# Antibody Fv changes against ChrR Cupin-like domain-containing protein

The target, a bacterial ChrR Cupin-like domain-containing protein: MASTRVDYDSMDWTSAVPFYGPAAVQAGRELVQLKILSDRRAEGGGIAWLVKFDPPSGKLIKIVATALSDEHVFNLQGGRATKSGQPAHGSGGYSLNPKGQPHSAMIATETTALVIYTGEPDEVHSMELVEIAPAH

The starting Fv, numbered sequentially along each chain: VH: EVQLQQSGAELVKPGASVKLSCTASGFTFTAYAMHWVKQRPEQGLEWIGRIVPFFGFIKYDPKFQGKATITADTSSNAAYLQLSSLTSEDTAVYFCARGGNGLDYWGQGTLVTVSS VL: DIVLTQSPASLAVSLGQRATISCRASESVSYDGDSFLHWYQQKPGQPPKLLIYRASNLHSGIPTRFSGSGSRTDFTLTINPVEADDVATYYCQQYLKLPVAFGGGTKLEIK

Co-folded model of the target and the binder:
């Protein structure tokens, strides 16, 4: 078994439509893109990738998914937001979505994360743009 | 126009295997998950599993693990369902369907009849 | 596994009247303000056809006389007014938790 070594800063971002569905591109804008760093599912492991979210100004990307394996998320830039567009509690850090658990995320600003799945990636139920809720 | 064209009816013997096809047109095949659904005569619908063709992500209902094998060929825009060790309980119509918000487009179905 | 129970198993409705079909889930199929319950129509000899996605959203090309409502565990498909073309079996489906489950179906007839 050989080590995998990549310079991910030199990799190109690729469309995430095959994973998130056609809603990942809206009005010609790529809302989410991926860099797959490793995929060891054939050997009984998981998959690691970088994900980048690019919401339009004034909108939130909302995703609802169910974890099919433990999902470790390490935010590198940005993070989850509240429905009013403010940073959510614990945003910009680490989160774990346990296998079998539904979860959601809202993204208000450009966000980059390292995602490590211990097996199969999430079952994505929806991705959509929603309006930022008014703050009082 | 979105179309999912399924292969023709199959008459097969118990213990055999069969491979059904579902060919897509009118949309970008690699942008959608493809699902398989079973319907026995006079009965409801059972989800078998789905494939994300571009990445090869496959998920089965545990009841079909070992019975069903789902594959896809992105060069021919086709998804496949292979059923093994056929029994009379496998006699059904098998549908392919495109995944989206719900299963938004369905093939016409393929009748598989298992008889001795 | 989530079990979906539809009621009634069949109903007969006069043309022009309202039909109401219920789907009850054994566990919540809602998460974060969305309900991952879908409705399908199936006519004899045909594949199912998507009517309503995520509880209340009308699929493209479906007449507005079809509507869906509900959340968490209790969902309703309403057809108003019922037309002759609506003779079919209707299925609910959840797709939040695996395995995916379908309801047992409700046959609609014209009386």
């Amino acid at each position: 078994m050989a080590s995998t070594r990549v310079d991910y800063d030199s990799m190109d971002w690729t469309s995430a439509v095959p994973f998130y569905g056609p809603a990942a591109v809206q009005a010609g804008r790529e809302l989410v893109q991926l860099k797959i760093l490793s995929d060891r599912r054939a050997e009984g492991g998981g998959i690691a990738w970088l994900v980048k979210f690019d919401p339009p100004s004034g909108k939130l990307i909302k995703i609802v998914a169910t974890a099919l394996s433990d999902e470790h998320v390490f935010n590198l830039q940005g993070g989850r937001a509240t429905k009013s567009g403010q940073p959510a509690h614990g945003s910009g850090g680490y989160s774990l979505n346990p296998k079998g658990q539904p979860h959601s995320a809202m993204i208000a600003t450009e966000t980059t994360a390292l995602v490590i799945y211990t097996g199969e990636p999430d079952e994505v139920h929806s991705m959509e743009l929603v309006e930022i809720a008014p703050a009082h | 126009e979105v179309q999912l064209q399924q292969s023709g009816a199959e008459l097969v013997k118990p213990g055999a295997s069969v491979k059904l096809s579902c060919t897509a047109s009118g949309f970008t095949f690699t942008a959608y998950a493809m699902h398989w659904v079973k319907q026995r005569p006079e009965q409801g619908l059972e989800w078998i599993g789905r494939i994300v063709p571009f990445f090869g992500f496959i998920k089965y209902d545990p009841k079909f693990q070992g019975k069903a094998t789902i594959t896809a060929d992105t060069s021919s825009n086709a998804a496949y369902l292979q059923l093994s060790s056929l029994t009379s309980e496998d006699t059904a119509v098998y549908f392919c369907a495109r995944g989206g918000n719900g299963l938004d487009y369905w093939g016409q179905g393929t009748l598989v009849t298992v008889s001795s | 596994d989530i079990v979906l129970t539809q009621s009634p198993a069949s109903l007969a409705v006069s043309l022009g009247q309202r039909a109401t079909i219920s789907c009850r889930a054994s566990e919540s199929v809602s998460y974060d303000g969305d309900s991952f319950l879908h409705w399908y129509q199936q006519k004899p000899g045909q594949p199912p056809k998507l009517l309503i996605y995520r509880a209340s959203n009308l699929h493209s090309g479906i007449p507005t006389r079809f509507s869906g409502s509900g959340s968490r565990t209790d969902f309703t498909l309403t057809i108003n007014p019922v037309e002759a073309d609506d003779v079919a079996t209707y299925y609910c489906q959840q797709y939040l938790k695996l395995p995916v489950a379908f309801g047992g179906g409700t046959k609609l007839e014209i009386k």

All structures and binding effects here are computed predictions, not measurements.

## Aspartate in place of VL Tyr95, alanine in place of VL Leu96

Problem: How do these two changes affect affinity for the target?

Solution: They probably lower it greatly. In the starting design, VL Tyr95 packs against and hydrogen-bonds to target Glu123 and His125. VL Leu96 touches target Pro102, and its backbone hydrogen-bonds to Thr66 and His125. The mutant cannot be placed reliably, so lost packing and repulsion from Glu123 are only plausible causes. The starting design remains the template, the best design so far, on which each mutant is built.

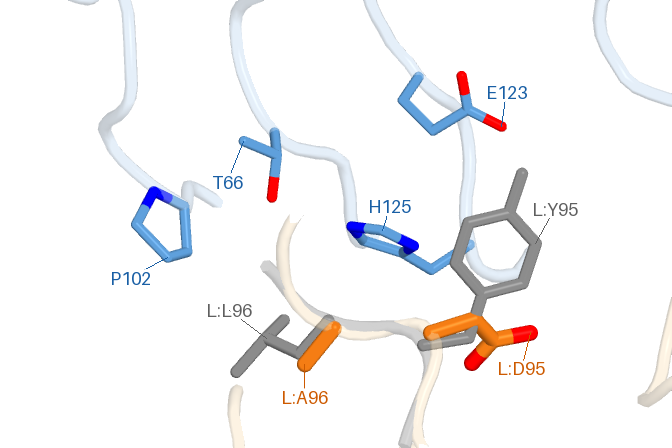
VL Asp95 and Ala96 (orange) are overlaid on the template's side chains (gray), with target Thr66, Pro102, Glu123 and His125 in blue. Each close-up shows one of several predicted models, with close polar atoms joined by dashes; some don't hold up in repeat predictions, and the text doesn't count them.

## Tryptophan in place of VL Phe36, asparagine in place of VL Tyr95

Problem: Would you expect this pair to destabilise the complex?

Solution: Yes, it is likely destabilised severely. VL Phe36 normally lies against target Val64, His125 and Ser126, so both changes alter the aromatic rings around His125. No dependable model of the complex emerges, and this mutant alone cannot show which change is responsible.

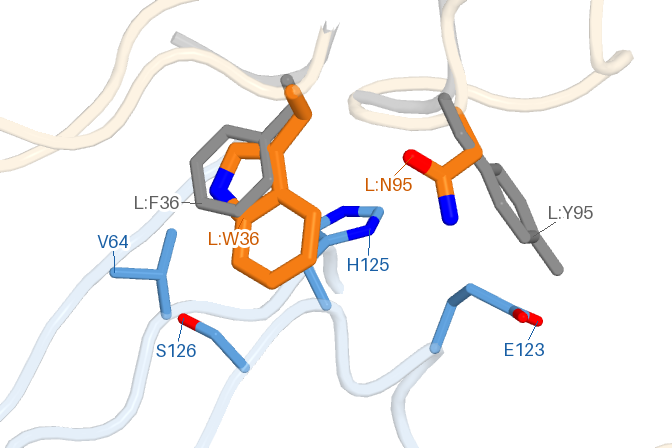
VL Trp36 and Asn95 are overlaid on the template, with target Val64, Glu123, His125 and Ser126.

## Isoleucine in place of VL Leu96, glutamate in place of VL Lys97

Problem: Characterise the effect of these changes on binding.

Solution: Strongly unfavourable: predicted binding suffers. VL Lys97 only grazes target Pro102, against which VL Leu96 rests. Isoleucine branches closer to the backbone and might distort this loop, CDR-L3, but the charge reversal could also matter. The mutant's placement is too uncertain to tell.

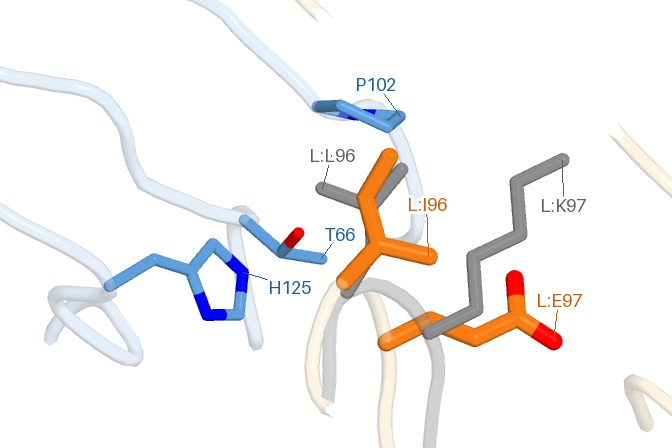
VL Ile96 and Glu97 are overlaid on the template, with target Thr66, Pro102 and His125.

## Phenylalanine in place of VL Tyr31, methionine in place of VL Leu98

Problem: Could you check whether this pair gives the target a stronger partner than the template?

Solution: Yes, a stronger partner is predicted. In CDR-L1, VL Phe31 keeps tyrosine's contacts with target Pro102, His103 and Ser104, though not Val64. VL Met98, like leucine, only brushes target Leu68 and Glu123, while VH Phe55 newly reaches target Leu34. The hydroxyl seems dispensable, but the contacts do not clearly explain the gain. Both changes enter the template.

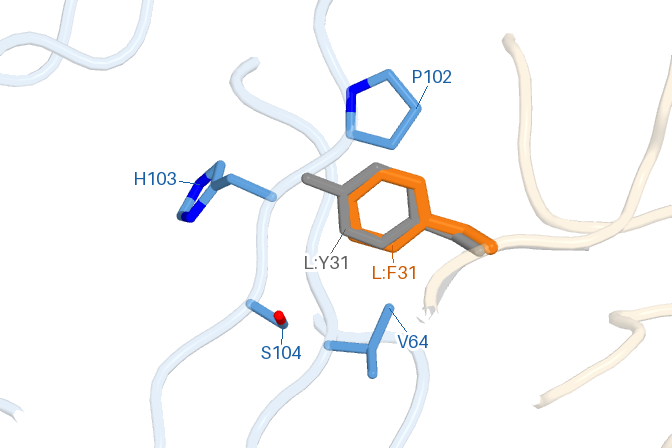
Phenylalanine in place of VL Tyr31 is shown with target Val64, Pro102, His103 and Ser104.

## Isoleucine in place of VH Lys59, histidine in place of VL Leu96

Problem: What do these changes do to affinity?

Solution: They probably lower it sharply. In the template, VH Lys59 leans on target Leu68, and VL Leu96 on target Pro102. A polar histidine ring may suit the proline less well than leucine does, but the mutant has no trustworthy bound structure, and either change could contribute. Neither is kept.

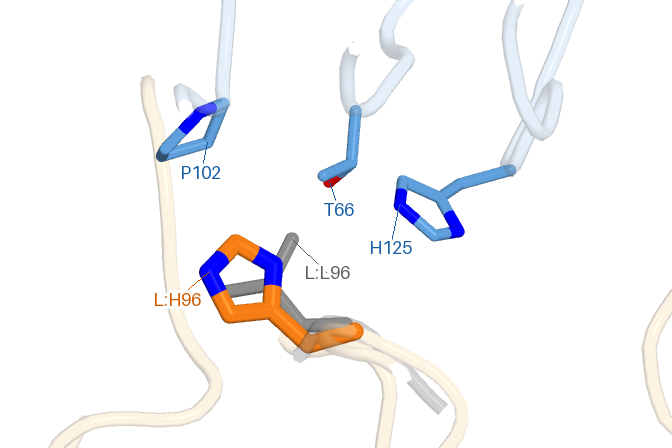
Histidine in place of VL Leu96 is shown with target Thr66, Pro102 and His125.

## Tryptophan in place of VL Leu96

Problem: Would you expect this change alone to destabilise the complex?

Solution: Yes, the complex is likely much less stable. Tryptophan keeps the contact with target Pro102 and the backbone hydrogen bond to His125, and adds packing against Val64 and His125. VL Phe36 also reaches target Ser126. However, the backbone bond to target Thr66 disappears, and VH Lys59 leaves target Leu68. The bulky ring may shift the loop at a cost that extra packing cannot repay.

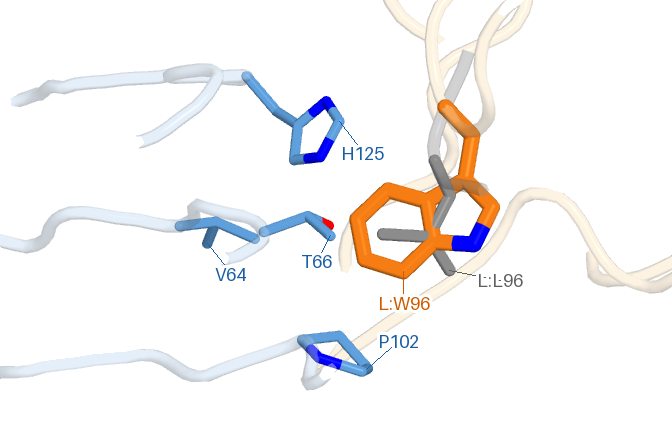
Tryptophan in place of VL Leu96 is shown with target Val64, Thr66, Pro102 and His125.

## Threonine in place of VL Leu96

Problem: Characterise the effect of this smaller side chain on binding.

Solution: Very unfavourable: binding is expected to suffer badly. Threonine could in principle make leucine's backbone bonds to target Thr66 and His125, yet no convincing complex results. Since larger and smaller residues both fare poorly, leucine's fit against target Pro102 may be what positions that backbone.

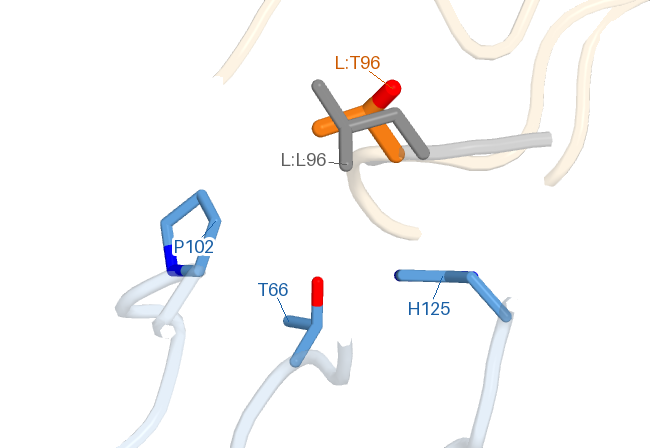
VL Thr96 is overlaid on the template, with target Thr66, Pro102 and His125.

## Leucine in place of VH Arg50, serine in place of VL Asp32

Problem: Does this pair give the target a stronger partner than the template?

Solution: No, a far weaker one is predicted. In the template, VH Arg50 forms a salt bridge with target Glu123. VL Asp32 forms another with target Lys62 and hydrogen-bonds to Ser104. Neutral replacements can make neither bridge, a likely cause, although the mutant's position is unresolved and the two losses cannot be weighed separately.

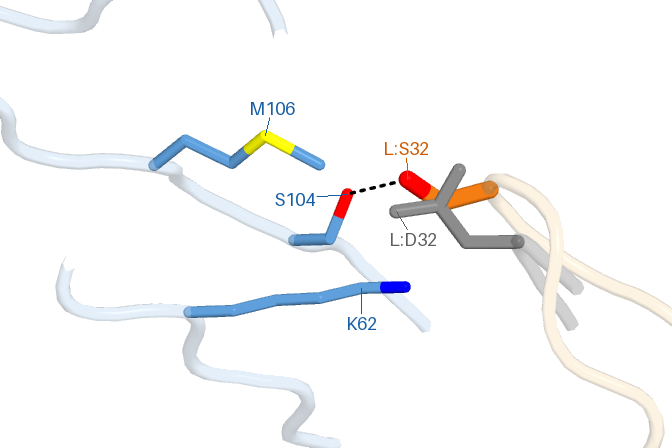
Serine in place of VL Asp32 is shown with target Lys62, Ser104 and Met106.

## Arginine in place of VH Phe55

Problem: How does this change alter affinity for the target?

Solution: It probably lowers it. VH Phe55, in CDR-H2, covers a hydrophobic patch of target Pro18, Phe19, Leu34 and Ile36. Arginine retains only Phe19, while gaining a salt bridge to target Glu120 and hydrogen bonds to the Pro121 and Asp122 backbone. It also sits near the like charge of target Arg41, and VH Phe57 trades target Phe19, Arg41 and Ile47 for Leu68 and Glu120. The new polar bonds apparently cannot replace the hydrophobic fit.

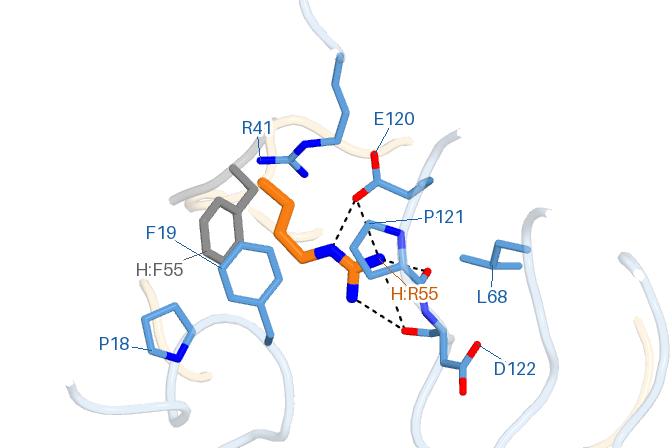
Arginine in place of VH Phe55 is shown with the template overlaid on the new pose, near target Pro18, Phe19, Arg41, Glu120, Pro121 and Asp122.

## Glutamate in place of VH Arg50, glutamine in place of VL Lys97

Problem: Would you expect these changes to destabilise the complex?

Solution: Yes, likely by a wide margin. Glutamate puts a negative charge where VH Arg50 pairs with target Glu123, whereas VL Lys97 hardly meets the target. Turning attraction into repulsion is the likelier cause, though there is no reliable structure to support it.

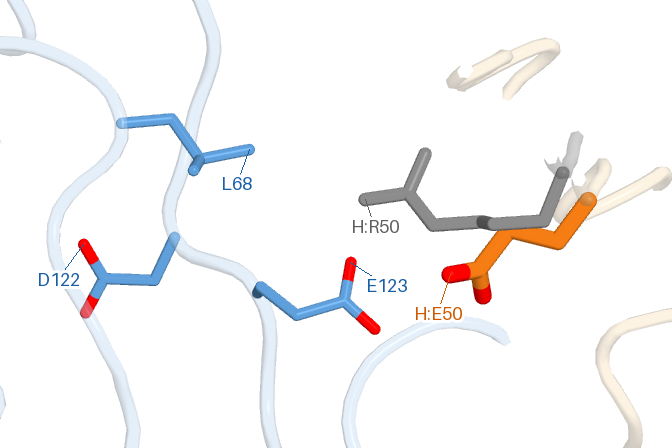
Glutamate in place of VH Arg50 is shown with target Leu68, Asp122 and Glu123.

## Arginine in place of VH Val52

Problem: Characterise the effect of this change on binding.

Solution: Favourable: predicted binding improves. Valine scarcely reaches target Pro18. The longer arginine lies against target Phe19 and hydrogen-bonds to its backbone, and VL Lys97 now settles against target Pro102. Unlike arginine at VH position 55, this one seems to add contacts without sacrificing an aromatic anchor. It joins the template.

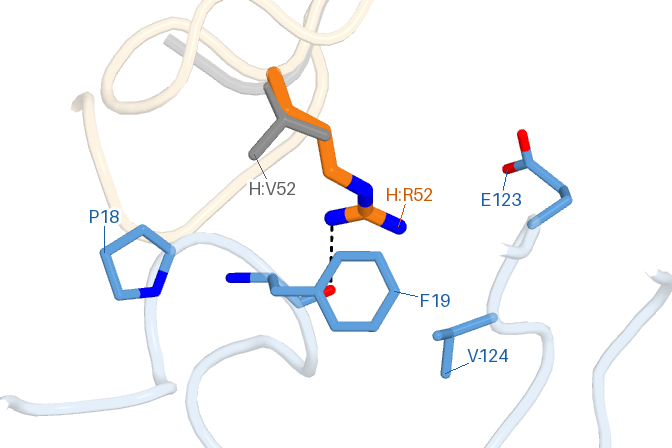
Arginine in place of VH Val52 is shown with target Pro18, Phe19, Glu123 and Val124.

## Isoleucine in place of VH Arg52, glutamate in place of VL Phe31

Problem: Could you check whether this mutant is a stronger partner than the template?

Solution: No, it is predicted to be much weaker. Isoleucine's side chain cannot hydrogen-bond to the target Phe19 backbone, and glutamate puts a charge where a ring meets target Pro102, His103 and Ser104. Either could be costly, and how the mutant would sit is unclear. The template stands.

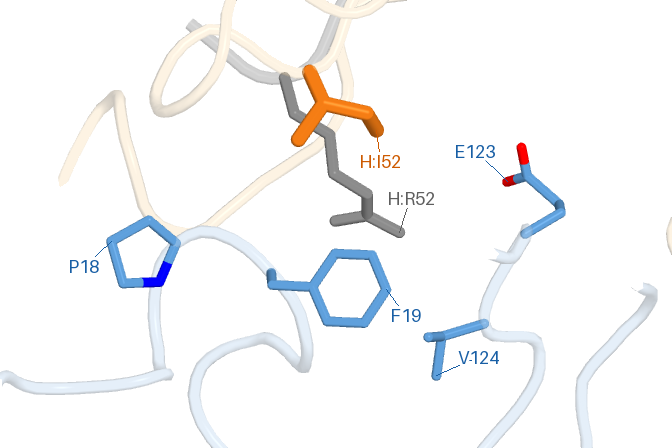
VH Ile52 is overlaid on the template, with target Pro18, Phe19, Glu123 and Val124.

## Asparagine in place of VH Gly56, tryptophan in place of VL Phe36

Problem: How does this pair change affinity for the target?

Solution: It probably raises it. VH Asn56 preserves glycine's backbone hydrogen bond to target Arg41. VL Trp36 keeps target Val64 and His125 and adds Ser126, which the template's phenylalanine misses. VH Ala31 also gains target Pro22, and VL Phe31 gains target Val64. The larger ring may fill this surface better, but neither change is tested alone, and both enter the template. In hindsight, the earlier tryptophan mutant probably suffers from losing VL Tyr95.

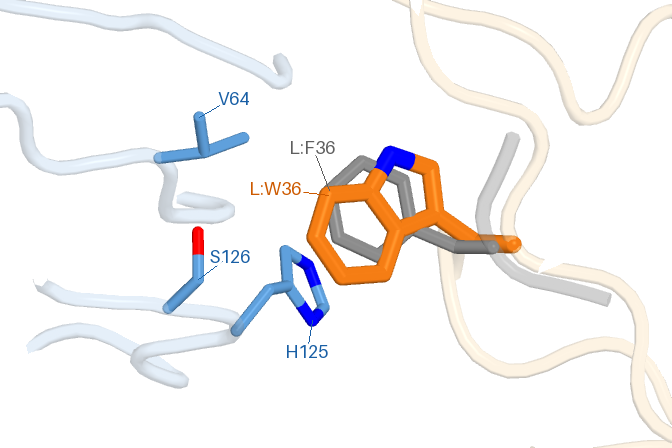
Tryptophan in place of VL Phe36 is shown with target Val64, His125 and Ser126.

## Threonine in place of VH Arg50, asparagine in place of VL Leu96

Problem: Would you expect these polar residues to destabilise the complex?

Solution: Yes, it is likely destabilised greatly. Threonine cannot form the salt bridge with target Glu123, and asparagine offers target Pro102 less nonpolar surface than leucine. Without a credible bound arrangement, both explanations remain inferences. Neither change is kept.

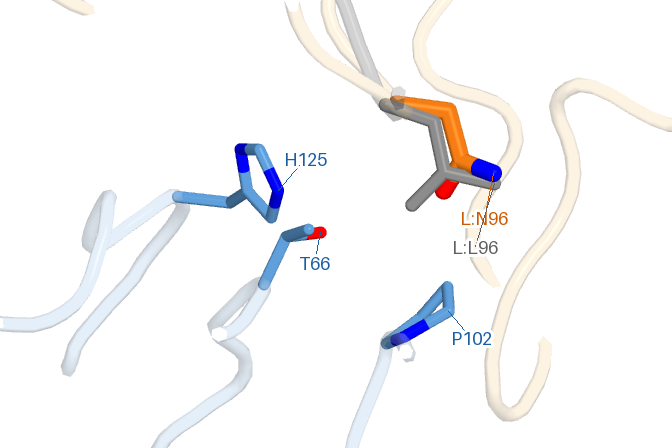
VL Asn96 is overlaid on the template, with target Thr66, Pro102 and His125.

## Valine in place of VH Phe57, leucine in place of VH Ile58

Problem: Characterise the effect of these hydrophobic changes on binding.

Solution: Unfavourable: modelled binding suffers. VH Phe57 spans target Phe19, Arg41, Ile47, Trp49 and Pro121, whereas valine reaches only Phe19 and Pro121. VH Arg52 also loses its hold on target Phe19, and VH Phe55 loses target Leu34. Either residue at VH position 58 merely skims target Glu120, so the missing ring is the more plausible cause.

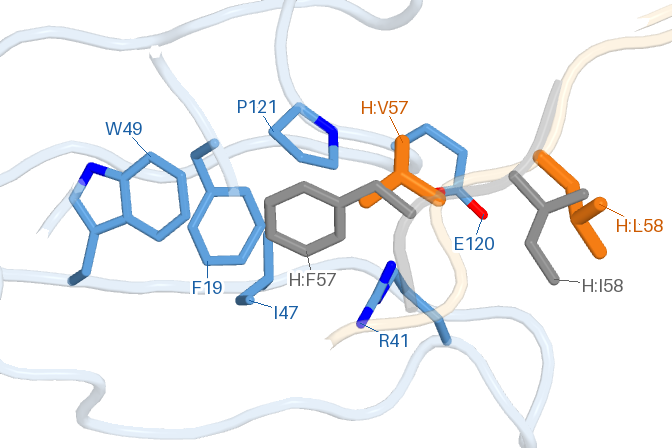
The changes to VH Val57 and Leu58 are shown with target Phe19, Arg41, Ile47, Trp49, Glu120 and Pro121.

## Leucine in place of VL Trp36, aspartate in place of VL Leu96

Problem: Do these changes give the target a stronger partner than the template?

Solution: No, a far weaker one is expected. Leucine has less surface than tryptophan to offer target Val64, His125 and Ser126, and aspartate brings a charge toward target Pro102. Both may hurt, but the mutant cannot be positioned well enough to say. The template is unchanged.

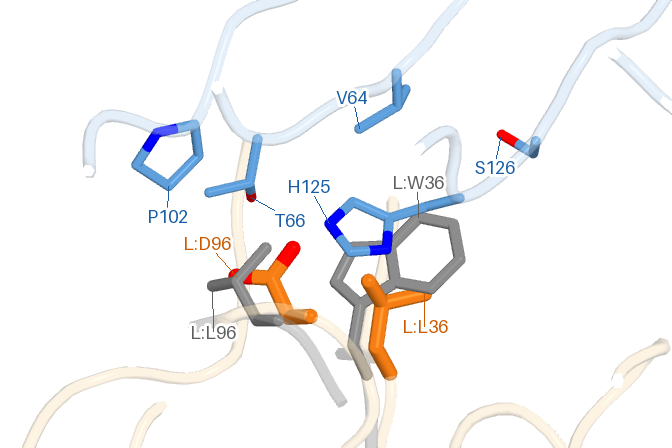
VL Leu36 and Asp96 are overlaid on the template, with target Val64, Thr66, Pro102, His125 and Ser126.

## The final design and what the target wants

The best design overall: VH: EVQLQQSGAELVKPGASVKLSCTASGFTFTAYAMHWVKQRPEQGLEWIGRIRPFFNFIKYDPKFQGKATITADTSSNAAYLQLSSLTSEDTAVYFCARGGNGLDYWGQGTLVTVSS VL: DIVLTQSPASLAVSLGQRATISCRASESVSFDGDSWLHWYQQKPGQPPKLLIYRASNLHSGIPTRFSGSGSRTDFTLTINPVEADDVATYYCQQYLKMPVAFGGGTKLEIK

It carries VH Arg52 and Asn56 with VL Phe31, Trp36 and Met98. It is predicted to bind far better than the starting Fv, and its interface is modelled with confidence.

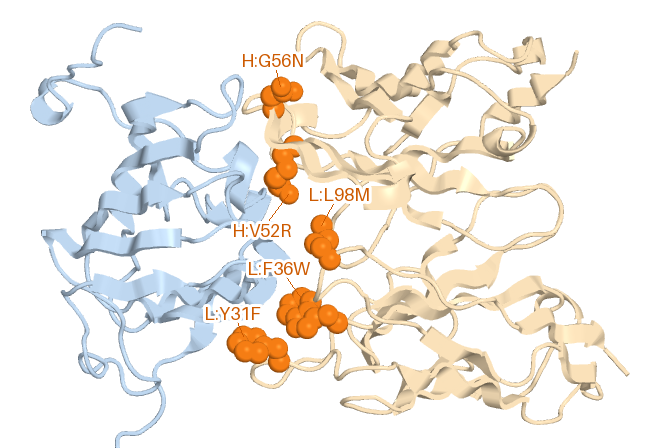
The whole final complex shows the target in pale blue, the binder in pale orange and the side chains that differ from the start as orange spheres.

In VH, the predictions favour aromatic Phe55 and Phe57 over the hydrophobic surface around target Phe19, with Arg52 long enough to bond to that residue's backbone. In VL, they favour rings at positions 31, 36 and 95 against the region of target Val64, Pro102 and His125. They also favour leucine at VL position 96, where every mutant fares far worse, although only tryptophan and threonine are tested alone.

The favoured design matches charges too: VH Arg50 with target Glu123, VL Asp32 with target Lys62, and VL Arg54, which is never varied, with target Glu128. The predictions argue against breaking the first two pairs, trading interface rings for small or charged side chains, and replacing VL Leu96. They favour adding contact while those anchors stay in place.